Design review of a minibinder against Group IID secretory phospholipase A2

The target was Group IID secretory phospholipase A2.

Target sequence: MRLALLCGLLLAGITATQGGLLNLNKMVTHMTGKKAFFSYWPYGCHCGLGGKGQPKDATDWCCQKHDCCYAHLKIDGCKSLTDNYKYSISQGTIQCSDNGSWCERQLCACDKEVALCLKQNLDSYNKRLRYYWRPRCKGKTPAC

Starting binder sequence: NPHAGEIAELEAEIEATQQQADALGQIIFNNFKAIIAYLLANDPRAAIVEMDAKEKTREAQKLYKIISQKEARIDALQ

Computed backbone of the complex, before any changes:
């Protein structure tokens, strides 16, 4: 009984330690070729922790939209840090698993959308916006 | 350009500062992984590591400010 419980906890621990944010990091890294946390955490006014003000560029807009996607799912009770979806990437195509919970499928969709958006805007990625000083984020924060 | 020497010095200072910011970035990433592990274990140390990650992020943002100032100086010299 305790051994079976330990085996269950070990399997759950392995799945849980990878969390949704680790999936996001891997997905973005695959699609962009950039080390995602080092390139997008933080970036501009909306990539990474928090978000306010007018997005600085197309890459920053991708993050604003992703923040809105997560905010909608939080209202629906999803937990982005610990809900762990499955996905695959083949030839630049991201496939979210159909077998997960509703929250897992929706989190995967949010992350797929931002990964594609960031890839599409790589040509305008601005190194100067990495570690942007957030008090300079001014203007109307776009509505979701 | 009569300012080529100053520009080269500023560029070297920017690169050195960027390397410091990158090192802080690796620390912040490791802190993020630790926060996830502590949250999964219901360990209150998650809050302590989060505070350190925020402090390191503020420090990296100050380095970016210095880089931005030096870049503006280079633009003014061209």
């Amino acid at each position: 009984m305790r051994l079976a419980l330990l085996c269950g906890l070990l399997l759950a621990g392995i799945t849980a330690t990878q969390g949704g944010l680790l999936n996001l990091n891997k997905m973005v890294t695959h699609m962009t070729g950039k080390k995602a946390f080092f390139s997008y955490w933080p970036y501009g006014c909306h990539c990474g922790l928090g978000g306010k003000g007018q997005p600085k560029d197309a890459t920053d807009w991708c993050c604003q939209k992703h923040d809105c996607c997560y905010a909608h799912l939080k209202i629906d009770g999803c937990k982005s840090l610990t809900d762990n979806y499955k996905y695959s990437i083949s030839q630049g195509t991201i496939q979210c698993s159909d077998n997960g919970s509703w929250c897992e499928r929706q989190l995967c969709a949010c992350d797929k959308e931002v990964a594609l958006c960031l890839k599409q805007n790589l040509d305008s990625y601005n190194k100067r916006l990495r570690y942007y000083w957030r008090p300079r984020c001014k203007g109307k924060t776009p509505a979701c | 350009n009569p300012h080529a020497g100053e520009i080269a010095e500023l560029e070297a200072e920017i690169e050195a500062t960027q390397q410091q910011a990158d090192a802080l970035g690796q620390i912040i990433f490791n802190n993020f992984k630790a926060i996830i592990a502590y949250l999964l274990a219901n360990d209150p140390r998650a809050a302590i590591v989060e505070m350190d990650a925020k402090e390191k992020t503020r420090e990296a943002q100050k380095l970016y400010k210095i880089i931005s100032q030096k870049e503006a100086r280079i633009d003014a010299l061209q």

All structures and all effects of sequence changes described here were computed predictions, not measurements.

Trial 1 made Q18->D in the binder's first helix, and the target was predicted to be held far more tightly. The starting design had no reliable placement on the target, whereas the variant settled with D18 in a salt bridge to target K127. Giving a neutral amide's position a negative charge probably helped locate the helix beside this basic stretch. The variant became the reference, the design on which further replacements were made and judged.

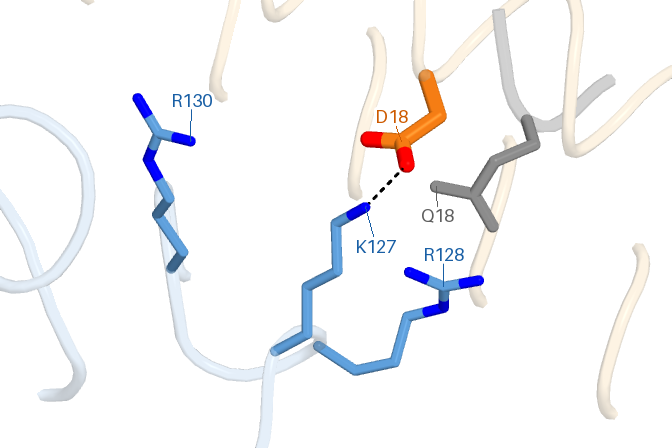
Q18->D beside target K127, R128 and R130, with the old side chain gray, the new one orange and target residues blue. These views use one predicted model apiece and draw its polar contacts as dashes; only those that persist from model to model count as bonds in the text.

Trial 2 made Y64->H in the second helix, and its predicted binding outlook was negative. Y64 had rested against target R128, R130 and Y131. Histidine kept the Y131 contact and hydrogen-bonded to the R130 backbone, which apparently did not make up for the broader packing of tyrosine. Y64 was kept.

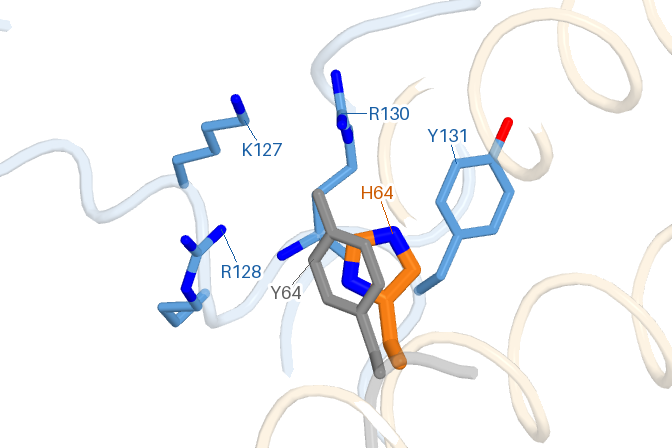
Y64->H beside target K127, R128, R130 and Y131.

Trial 3 assessed the Y64->L variant, whose modelled binding was far weaker than that of the reference. With a branched aliphatic side chain replacing the ring against target R128, R130 and Y131, the binder could no longer be placed reliably. This suggested that a flat aromatic face suited those arginines and the tyrosine better.

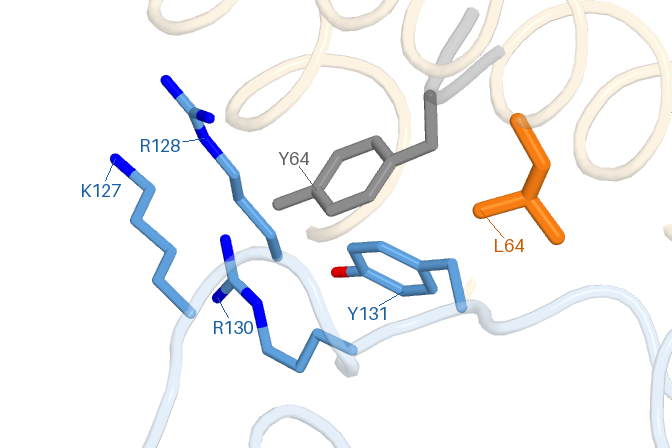
Y64->L beside target K127, R128, R130 and Y131.

Trial 4 tried Y64->F, which, if adopted, was expected to hold the target more weakly. Phenylalanine preserved the ring that had met target R128, R130 and Y131, yet the binding arrangement became uncertain. The hydroxyl therefore seemed to matter too, although the packing contacts did not show why. The reference was unchanged.

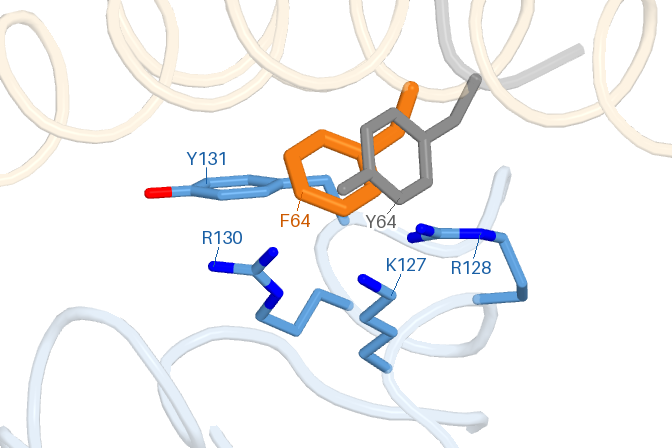
Y64->F beside target K127, R128, R130 and Y131.

For Q61->I in trial 5, the computed binding outlook was strongly negative. Q61, on the second helix, had lain against target Y131 and W133 and hydrogen-bonded to the backbone of Y132. An isoleucine side chain cannot make that bond, which may be why no dependable complex emerged. Q61 stayed.

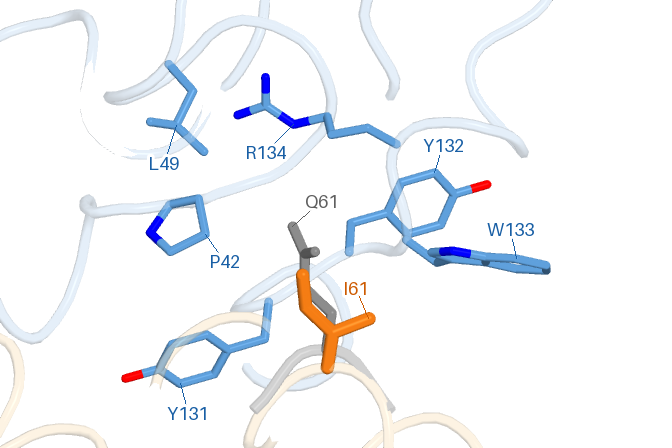
Q61->I with target P42, L49, Y131, Y132, W133 and R134.

Trial 6 assessed G25->M/E71->Y, and predicted binding was far stronger than that of the reference. On the first helix, G25 had only grazed target F37, F38 and Y131, while methionine packed against F37, F38 and W41, plausibly filling space beside these aromatic rings. On the second helix, Y71 gave up the salt bridge from E71 to target R128 but lay against both R128 and Y131.

The binder also shifted. Its D18 gained packing and a hydrogen bond with target Y131, its F29 moved from target F38 to N25, and its A60 and Q61 lost their packing with target Y131. Neither replacement was tried alone, so the gain belonged to the pair, and both entered the reference.

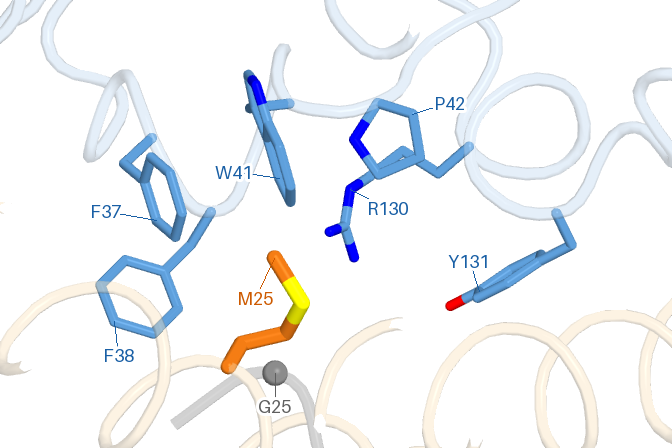
G25->M with target F37, F38, W41, P42, R130 and Y131.

With F32->Y in trial 7, the target was predicted to be held about equally tightly. On the first helix, F32 had touched target L21, F37 and W41, and tyrosine kept L21 and W41. Binder D18 also gained a salt bridge to target R130, but the exchange brought no clear benefit and F32 was retained.

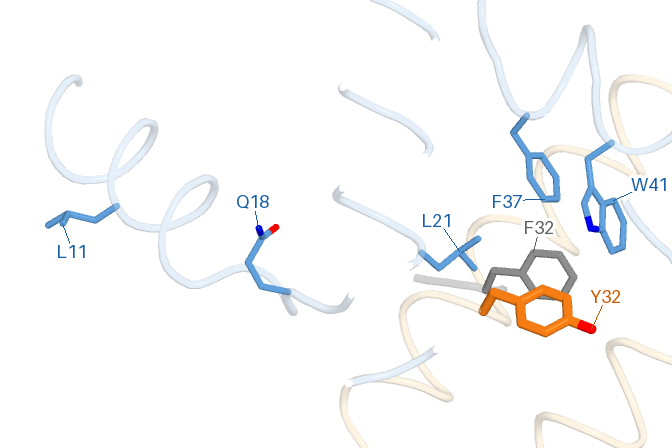
F32->Y with target L11, Q18, L21, F37 and W41.

Trial 8 made D18->L, with a positive predicted binding outlook. Leucine surrendered the salt bridge to target K127 and the hydrogen bond to Y131, while still packing against that ring. As the binder moved, its A21 and M25 came against target Y131 and its D22 hydrogen-bonded to it. Binder I67 and Y71 left Y131, and Y64 lost a hydrogen bond to target R130.

The first helix's closer engagement with Y131 may have outweighed these losses, so the charge that helped in trial 1 appeared dispensable in this later interface. L18 was carried into the reference.

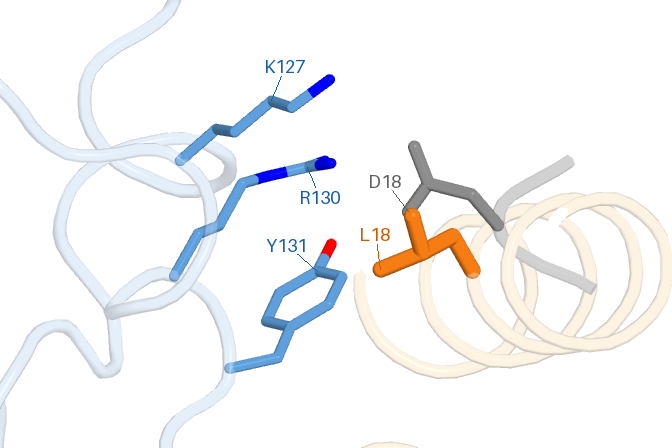
D18->L beside target K127, R130 and Y131.

Trial 9 assessed L39->I on the first helix, and modelled binding was on par with the reference. Leucine had touched target T82, whereas isoleucine found no lasting partner after the binder shifted. That contact seemed to contribute little, and the replacement was not kept.

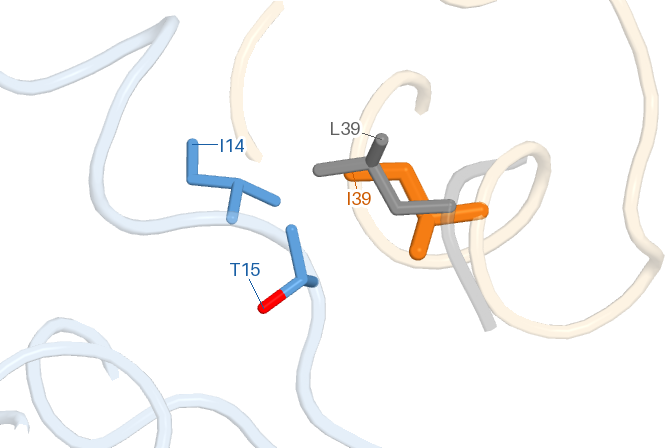
L39->I near target I14 and T15, with the old binder superimposed on the new pose.

Trial 10 tried Y64->E, which was expected to leave the target far more weakly held. By then Y64 sat against target P42, Y131 and W133. Glutamate kept the two aromatic partners but lost P42, and the binder moved, separating its I36, L40 and S68 from target L81, T82 and R136, respectively. A carboxylate probably suited this largely nonpolar patch poorly, and tyrosine again stayed.

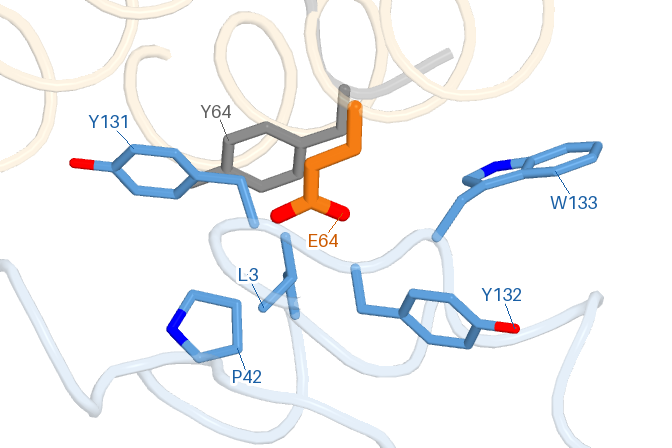
Y64->E near target P42, Y131, Y132 and W133, with the old binder superimposed on the new pose.

For F29->L/K33->L in trial 11, the computed binding outlook was neutral. On the first helix, F29 had contacted target L22, N25 and F37, and leucine kept only F37. L33 lost the contact that K33 had made with target L22. In the shifted complex, binder F32 traded target F37 for L21, and binder I36 left target L81. This part of the interface appeared tolerant of rearrangement, but the pair was not adopted.

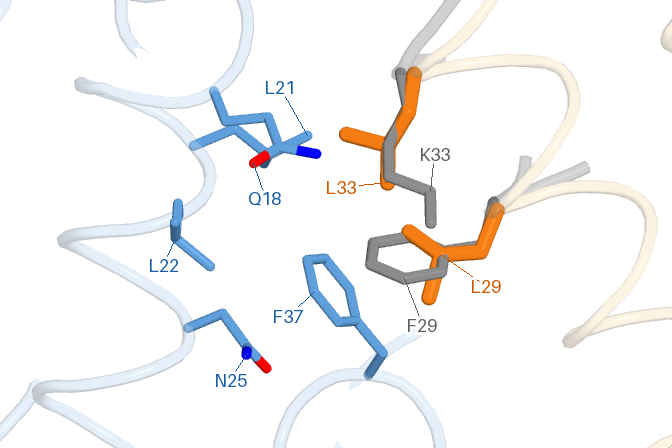
F29->L/K33->L with target Q18, L21, L22, N25 and F37.

Trial 12 assessed S68->W on the second helix, and predicted binding roughly matched the reference. Both side chains touched target W133 and R136, but only serine hydrogen-bonded to R136. The larger surface of tryptophan may have offset the missing bond. S68 remained.

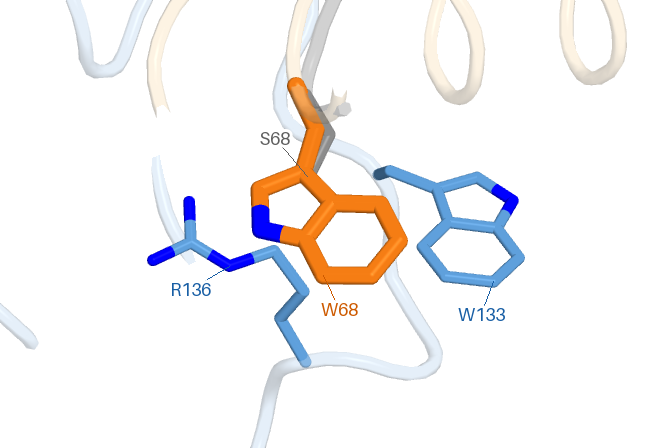
S68->W beside target W133 and R136.

With F32->V in trial 13, the target was expected to be held about as tightly as before. F32 had rested on target F37 and W41, while valine merely brushed L21, and binder I36 lost target L81. Together with the tyrosine result, this suggested that position 32 was not a main anchor. The reference stood.

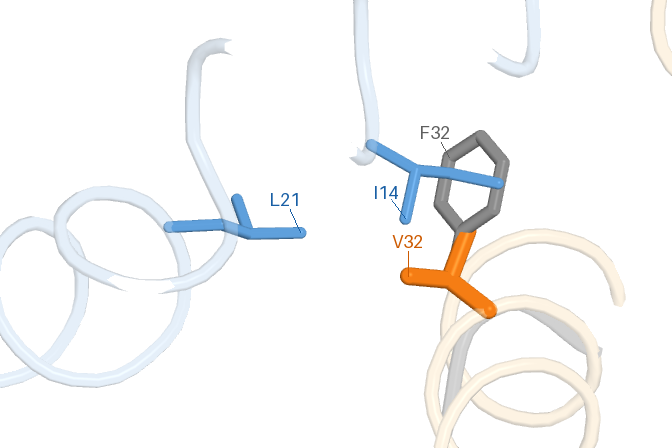
F32->V near target I14 and L21, with the old binder superimposed on the new pose.

Trial 14 made D22->V/Q26->E on the first helix, and the predicted binding outlook was strongly negative. D22 had formed a salt bridge with target R130 and had both packed against and hydrogen-bonded to Y131, while Q26 had lain against target F38. The variant had no trustworthy placement. Losing the aspartate's bonds or putting a charge beside F38 could each have contributed, and the pair was dropped.

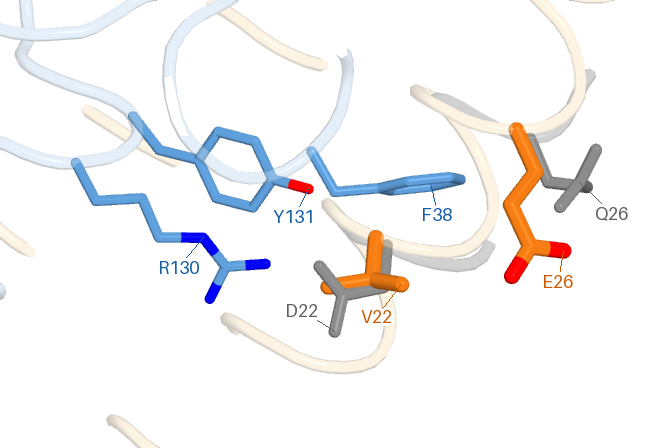
D22->V/Q26->E near target F38, R130 and Y131, with the variant superimposed on the earlier design's pose.

Trial 15 assessed D22->F, whose computed binding was far weaker than that of the reference. The binder again could not be placed reliably, this time through a change at position 22 alone. Phenylalanine could supply neither the salt bridge to target R130 nor the hydrogen bond to Y131, and its bulk may also have interfered. D22 was kept.

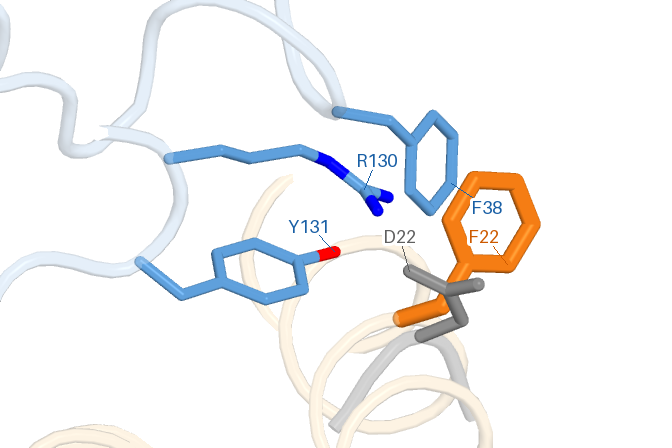
D22->F near target F38, R130 and Y131, with the variant superimposed on the earlier design's pose.

Trial 16 tried L18->R/F29->Y, with which the target was predicted to be held about equally tightly. Arginine exchanged leucine's contact with target Y131 for packing against K127 and a hydrogen bond to its backbone, but brought positive charge close to K127 and R130. Y29 kept target F37, traded L22 for L21 and hydrogen-bonded to N25. The binder shifted, its F32 gaining target L21 and its I36 losing target L81. New bonds may have balanced repulsion and lost packing, and neither replacement was adopted.

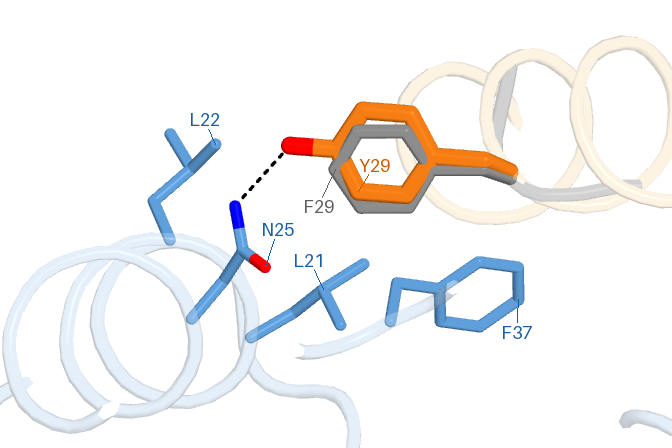
F29->Y near target L21, L22, N25 and F37, with the old binder superimposed on the new pose.

The best design overall was the reference from trial 8, carrying Q18->L/G25->M/E71->Y. Its interface was modelled with confidence, and its predicted binding was far stronger than that of the starting design.

Final binder sequence: NPHAGEIAELEAEIEATLQQADALMQIIFNNFKAIIAYLLANDPRAAIVEMDAKEKTREAQKLYKIISQKYARIDALQ

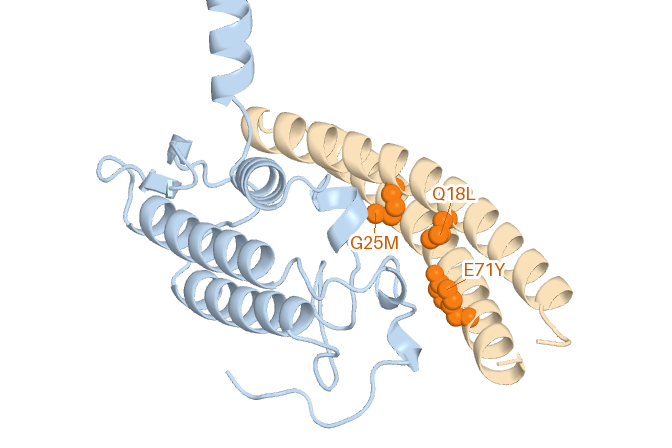
The final complex, with the target pale blue, the binder pale orange and the side chains that differ from the start shown as orange spheres.

The predictions favored a binder gathered around target Y131 and the aromatic pair F37 and F38. On the first helix, this meant nonpolar L18, A21 and M25 against Y131, with M25 also reaching both phenylalanines, and an aspartate at 22 bonding to target R130 and Y131. On the second, it meant tyrosine at 64 against target P42, Y131 and W133, with binder Y71 and D75 meeting target R128 through packing and a salt bridge, respectively. M25 and Y71 were supported only as a pair.

The predictions argued against exchanging binder Y64 for histidine, leucine, phenylalanine or glutamate, and against a hydrophobic residue at 22. Isoleucine at 61 was also disfavored, although it was tried only in an earlier arrangement. Binder positions 29, 32, 33, 39 and 68 accepted the replacements tried without clear gain or loss, so the predictions left the most freedom there, with D22, Y64 and the packing around target Y131 preserved.